# Shaping a minibinder for a Shewanella PrtN family protein

The target is a pyocin activator PrtN family protein from Shewanella, or possibly one domain of it: MTLPTLPASKSKHEQQNIFALITVAQHLIEVHNSPLLPYLVVAKDYLGYKTDKTAKAKLHDGTIEKLGLVPTSPYLGRKAPVFIKAFDLANYLIQHRNVEISHY

The starting design is a helical minibinder of 73 residues: FERQLRAMLRLPLDYRVSAARNIAQKMSPDSELAQLSRRFLSLVEAGESPAVTDAAFREVVDEIRRMYREANN

Structure prediction before any mutation:
């Protein structure tokens, strides 16, 4: 059986991922009133880190970048707050949700 | 869903770039949506005018709208 993957089935999966991406991203923007979310809020509410200390450690050791998130610092300064873009977080959440859906 | 697409068109450029990058990552490289998304990103990287980049991103959104309408027929 060398038949390639079913393009129609794969195309539907890709389409649903795009619709979900847009829906989740716009929901995040709506809930947080910004397309740019404070990293510590993201860490607590979406990544499950229970303390600011742990969240900061994960930011500084490169873990967050390995998740595919791009930490953004729109202000100059050594201690300027770090942010995550809503579409980047939405993409991460969709990927995590799709893996769980596949196991069902 | 249309309201969410209109909201996406109003995002500042950096967030439209983030959207296009994530869209292109999720689609097959030869899909129309991925090609339009990469075209938008290329124009932004080249420093093209807002008129050019706005039009290119509108094409991305138009393709998503077409896909959504076909999926719901």
């Amino acid at each position: 059986m060398t038949l390639p993957t079913l393009p129609a089935s794969k195309s539907k999966h890709e389409q649903q991922n795009i619709f979900a991406l847009i829906t989740v991203a716009q929901h995040l923007i709506e809930v947080h009133n910004s397309p740019l979310l404070p990293y510590l809020v993201v860490a607590k509410d979406y990544l499950g880190y229970k303390t600011d200390k742990t969240a900061k450690a994960k930011l500084h050791d490169g873990t967050i970048e390995k998740l595919g998130l791009v930490p953004t610092s729109p202000y100059l300064g050594r201690k300027a707050p770090v942010f995550i873009k809503a579409f980047d977080l939405a993409n991460y959440l969709i990927q995590h949700r799709n893996v769980e859906i596949s196991h069902y | 869903f249309e309201r969410q697409l209109r909201a996406m068109l109003r995002l500042p450029l950096d967030y439209r770039v983030s959207a296009a990058r994530n869209i292109a990552q999720k689609m097959s490289p030869d899909s129309e949506l991925a090609q339009l998304s990469r075209r938008f990103l290329s124009l932004v990287e080249a420093g093209e005018s807002p008129a050019v980049t706005d039009a290119a991103f509108r094409e991305v959104v138009d393709e998503i709208r077409r896909m959504y309408r076909e999926a719901n027929n």

The site is mostly helical. The target's I18, F19, L21, I22 and F87 offer a hydrophobic surface, bordered by its polar E14, Q26, D88 and N91, with P35 in a loop and K85 on a strand. Every structure and outcome here is computed, and none has been confirmed by experiment.

All substitutions are in the binder. Each mutant is compared with the working design, the best so far, which at first is the starting design.

## Around the edges of the site

What does Y68→W do in binder helix 4? Predicted binding is essentially unchanged, so tyrosine stays. Both rings rest against the target's F19. Tryptophan can make the same kind of aromatic contact, and its larger surface finds no new partner.

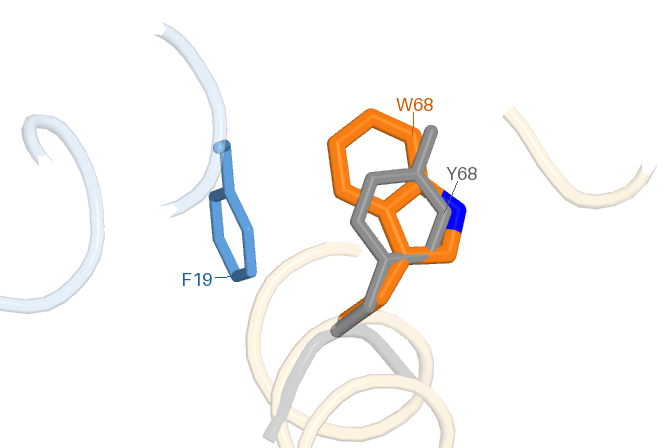
Y68→W beside the target's F19, with the old side chain in gray, the new one in orange and target residues in blue. These views use one predicted model apiece and draw its polar contacts as dashes; some don't hold up in repeat predictions, and the text doesn't count them.

How does Y15→K fare in helix 2? Computed binding goes down sharply, and the mutant is dropped. The tyrosine lies against the target's P35, L36 and K85, whereas the lysine mutant cannot be placed on the target with confidence. One possible reason is that it brings a positive charge close to the target's K85.

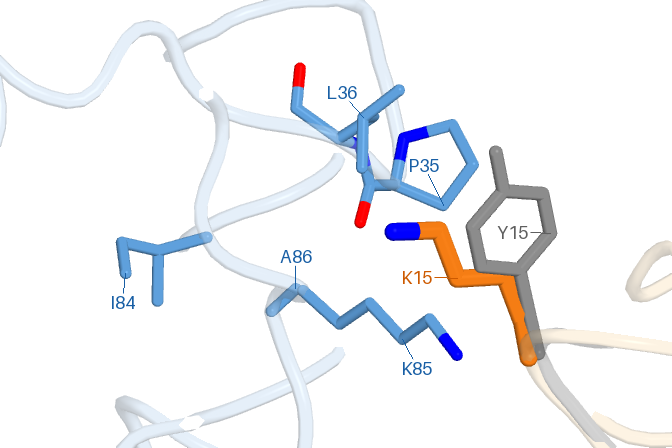
Y15→K laid onto the working design's pose, with the target's P35, L36, I84, K85 and A86.

What comes of pairing L5→G in helix 1 with M27→L in the loop after helix 2? The result is a large predicted loss, and neither is kept. The binder's L5 touches the target's I22, and its M27 lies on the target's E14 and I18; the mutant has no reliable bound structure. Glycine removes a side chain and tends to loosen a helix, while leucine is branched where methionine is slender. Either or both could be responsible.

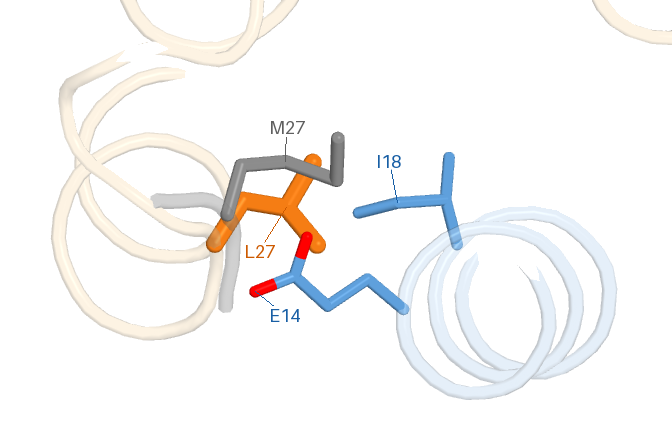
M27→L laid onto the working design's pose, with the target's E14 and I18.

## Binder helices 2 and 4

How does Y68→F compare? It is inferior by the score and is set aside. Phenylalanine still meets the target's F19, so the contacts do not explain the drop. Tyrosine and tryptophan both carry a polar group that phenylalanine lacks, which might suit this position, although no hydrogen bond to the target appears.

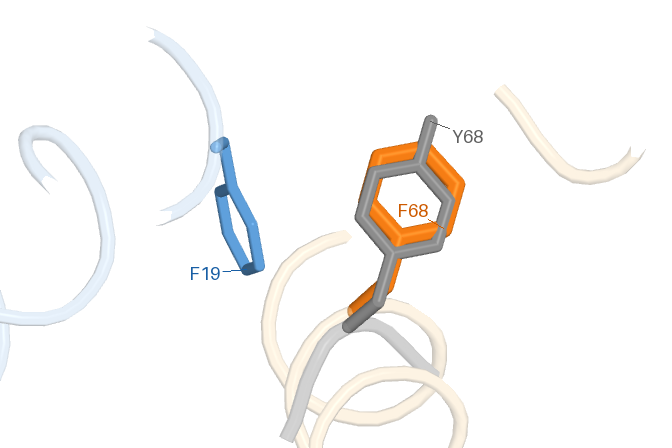
Y68→F next to the target's F19.

What happens when Y15→H and A19→M enter helix 2 together? Predicted binding is greatly reduced, and both are discarded. In the working design, Y15 covers the target's P35, L36 and K85, and A19 sits against the target's F87. The mutant's position on the target is uncertain. Methionine may crowd a space that fits alanine, but the histidine could equally be at fault.

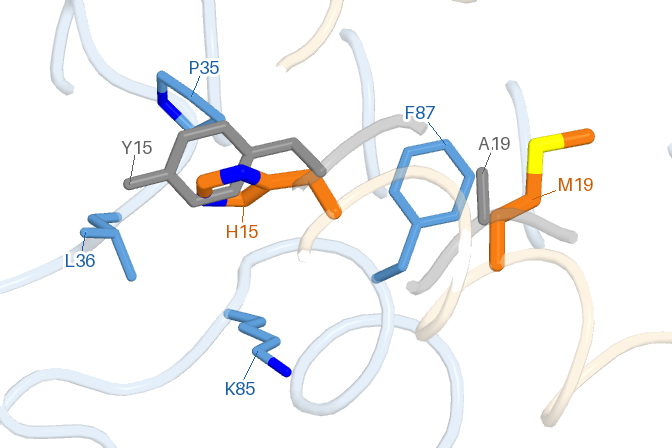
Y15→H and A19→M with the target's P35, L36, K85 and F87.

And what of K26→Y in helix 2 combined with M67→F in helix 4? The calculation strongly disfavors the pair, so the working design stands. The binder's K26 runs along the target's N17, I18, L21 and N91 and hydrogen-bonds to that asparagine, while its M67 touches the target's Q15 and F19. No dependable binding arrangement emerges for the mutant. Rigid rings may fit poorly where flexible chains lay, though their separate effects are unknown.

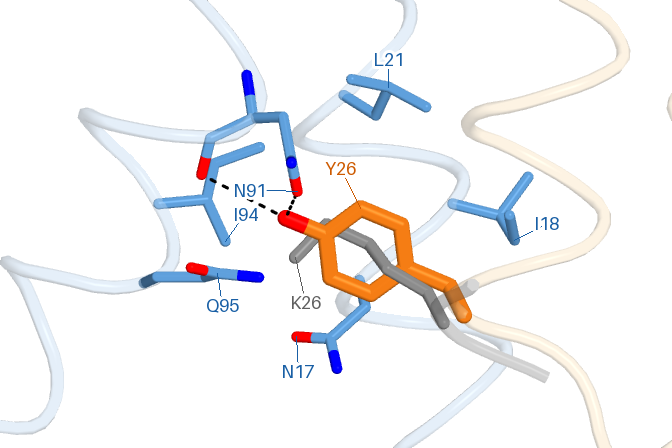
K26→Y among the target's N17, I18, L21, N91, I94 and Q95.

## Near the target's I22 and Q26

What is the effect of Q4→T in helix 1? Computed binding goes down, and glutamine is retained. Threonine keeps the contact with the target's Q26 and also reaches the target's I22, so lost contacts are not the explanation. Touching more of the target does not by itself make a better design.

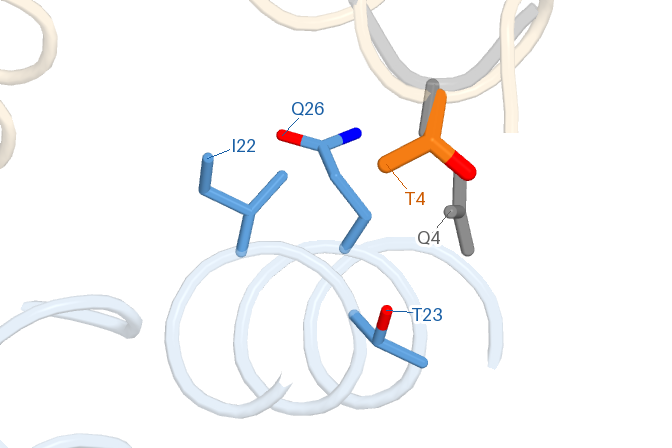
Q4→T with the target's I22, T23 and Q26.

What does L5→V do one residue along? It gives a predicted loss and is not adopted. Leucine packs against the target's I22, which the shorter valine only grazes. Other contacts shift too: the binder's M8 leaves the target's F87, and its Y15 trades the target's L36 and K85 for I29 and a hydrogen bond to Q26. The binder's P12 also reaches the target's P35. This wider rearrangement may matter as much as the shorter side chain.

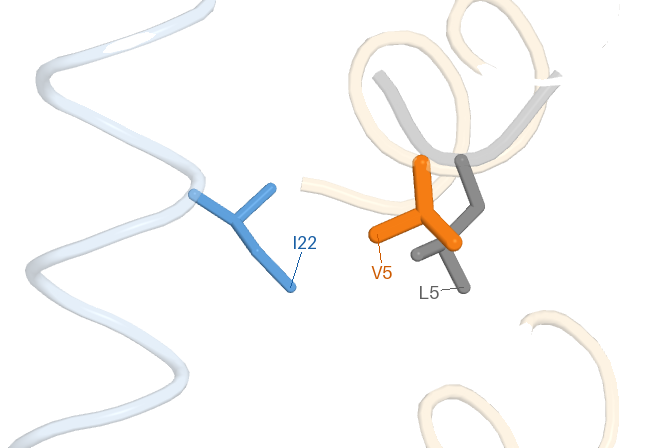
L5→V beside the target's I22.

How does I64→N turn out in helix 4? Predicted binding is reduced by a wide margin, so isoleucine remains. It rests on the target's I22, and the asparagine mutant yields no trustworthy complex. An amide is probably a poor partner for a hydrocarbon surface, which cannot replace the hydrogen bonds it makes with water.

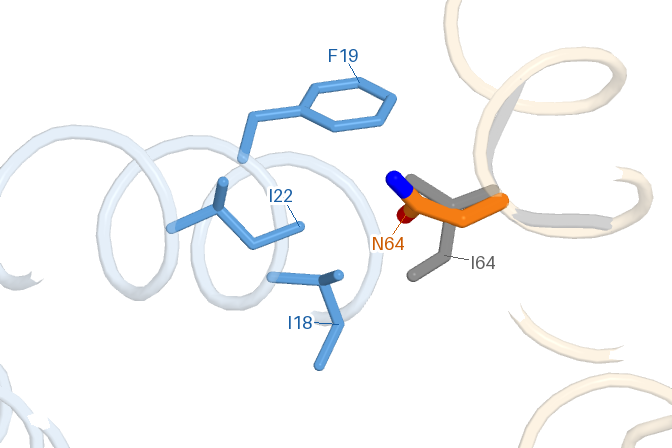
I64→N laid onto the working design's pose, with the target's I18, F19 and I22.

## The target's E14, I18 and F19

What follows from M27→W? Computed binding falls steeply, and the substitution is left behind. Methionine lies across the target's E14 and I18, but with tryptophan the binder's placement becomes uncertain. The broad ring may not fit where a flexible chain does, and it could disturb the neighboring binder residue S28, which hydrogen-bonds to the target's E14.

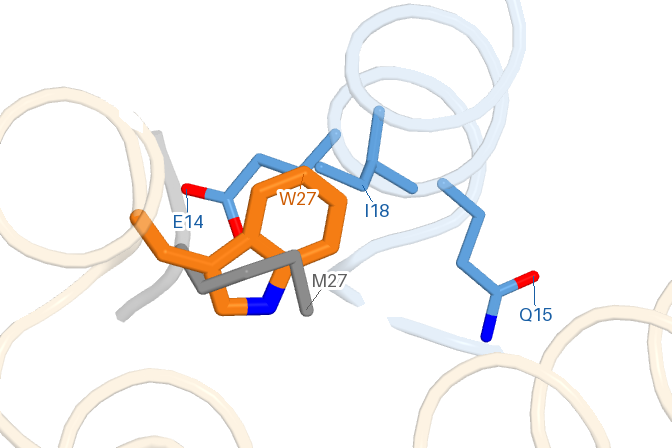
M27→W with the target's E14, Q15 and I18.

Where does Y68→Q leave the design? It is disfavored by the calculation, and tyrosine stays again. Glutamine still touches the target's F19, offering polarity without a ring. Taken together, the variants suggest that this position prefers an aromatic side chain that also has a polar group.

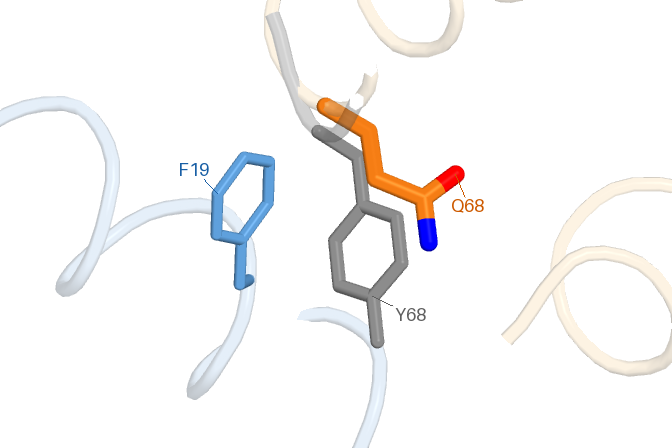
Y68→Q next to the target's F19.

## Along helices 1 and 2

What do Q4→P and Y15→S do together? Predicted binding is improved, and this mutant becomes the working design. Proline keeps the contact with the target's Q26. Serine gives up the target's L36 and K85 and only brushes its P35. Meanwhile the binder's L11 settles on the target's F87 and its P12 on the target's P35, while its L5 leaves the target's I22.

A small residue at position 15 may let the preceding loop move closer, but neither substitution is tested alone, so neither can take the credit. The tyrosine is evidently dispensable in this setting, which suggests that the lysine mutant suffers from more than the missing ring.

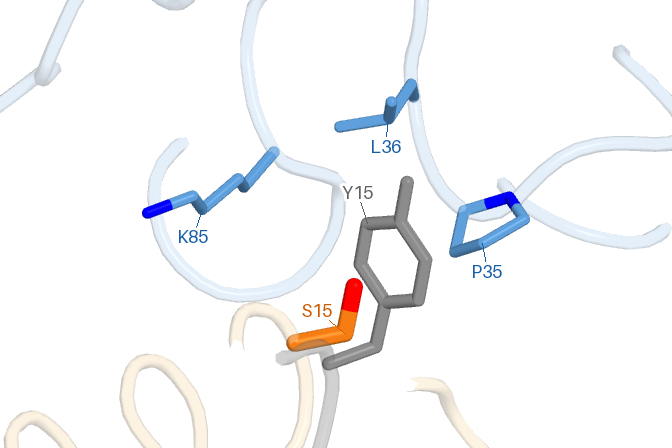
Y15→S with the target's P35, L36 and K85.

How does K26→L fare on this background? It brings a predicted gain and is carried forward. Leucine keeps lysine's contacts with the target's N17, I18 and L21 but cannot hydrogen-bond to the target's N91. The binder's Q25 now makes a hydrogen bond there, and its N22 picks up the target's L21. Leucine plausibly covers this largely hydrophobic patch without the cost of partly burying a charge. The earlier mutant with tyrosine here also changed position 67, so it gives no clean comparison.

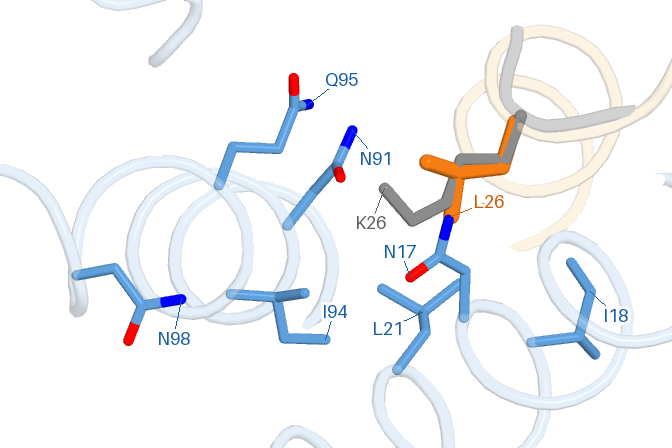
K26→L among the target's N17, I18, L21, N91, I94, Q95 and N98.

## The binder's N terminus

What does P4→R do? Computed binding stays about level, and proline is kept. In this comparison, proline only skims the target's I22 and Q26. Arginine lies against the target's Q26 and H27, makes a backbone hydrogen bond with that glutamine and forms a salt bridge with the target's E30. These additions bring no clear benefit, perhaps because water competes well for polar groups at the edge of an interface.

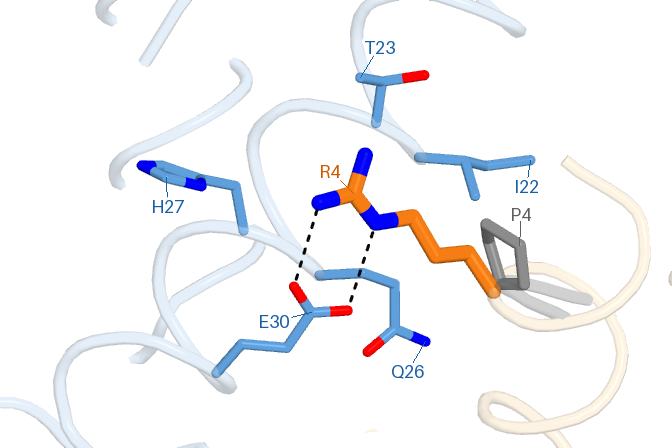
P4→R with the target's I22, T23, Q26, H27 and E30.

What about F1→D at the start of the chain? The mutant is superior by the score and becomes the working design. Phenylalanine touches the target's F19 and I22, while aspartate makes no lasting contact with the target. Elsewhere, the binder's M67 gains the target's I18. Removing the ring may let helix 4 settle closer, and aspartate often stabilizes the start of a helix, but the contacts establish neither explanation.

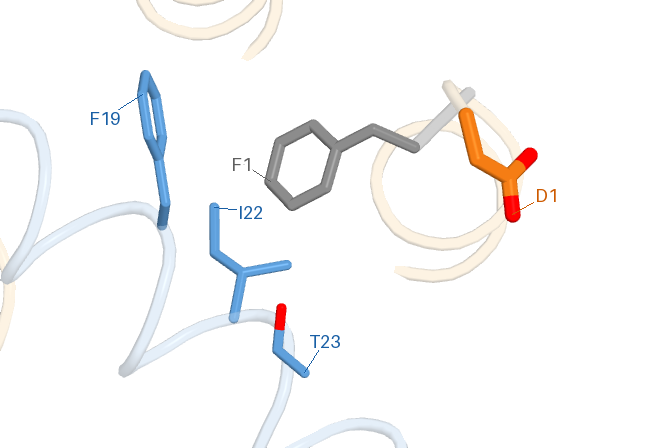
F1→D with the target's F19, I22 and T23.

What does P4→A change? Predicted binding holds roughly steady, so proline remains. Both residues touch the target's Q26. Since alanine and arginine each do about as well, proline's ring appears unnecessary at this stage.

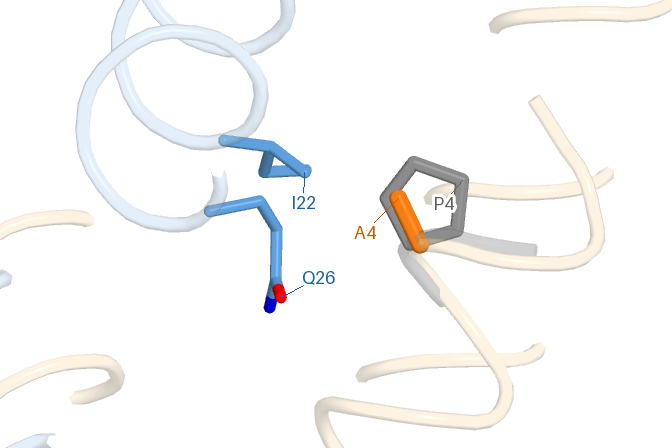
P4→A beside the target's I22 and Q26.

## The whole interface

The best design carries F1→D, Q4→P, Y15→S and K26→L. Its predicted binding is far better than that of the starting design, and its interface is modelled with confidence.

Its sequence is: DERPLRAMLRLPLDSRVSAARNIAQLMSPDSELAQLSRRFLSLVEAGESPAVTDAAFREVVDEIRRMYREANN

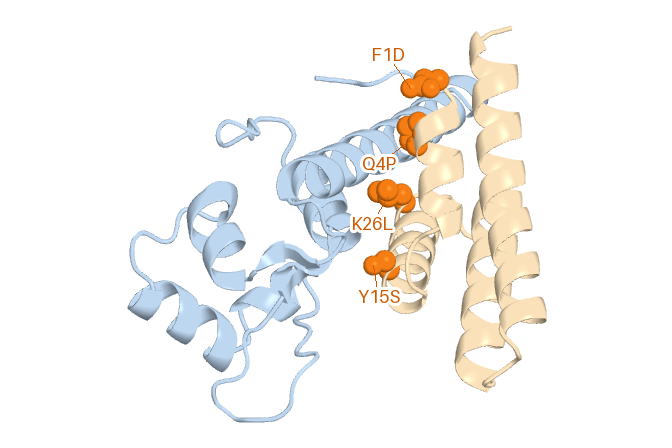
The final complex, with the target in pale blue, the binder in pale orange and the side chains that differ from the start as orange spheres.

The predictions favor hydrophobic side chains of moderate size over the target's I18, L21 and I22. Binder L26, M27 and I64 have the most direct support, with M8, I23, L33 and M67 completing the surface. Against the target's F19, they favor tyrosine or tryptophan at binder position 68. The target's F87 is covered by binder M8, L11 and A19, and its P35 by binder L11 and P12.

Polar partners line this surface: binder S18, N22 and Q25 hydrogen-bond to the target's D88 and N91, and binder S28 to the target's E14. These bonds appear in the model but are not tested by substitution. At the binder's periphery, aspartate is favored over phenylalanine at position 1, position 4 accepts proline, alanine or arginine, and serine is accommodated at 15 in the company of the change at 4.

The calculations argue against asparagine at binder position 64, tryptophan at 27, lysine at 15, and phenylalanine or glutamine at 68. On the starting background they also disfavor threonine at 4 and valine at 5. Overall, they favor a closely fitted hydrophobic center with polar partners around it, and they give little reward for extra contacts at the rim.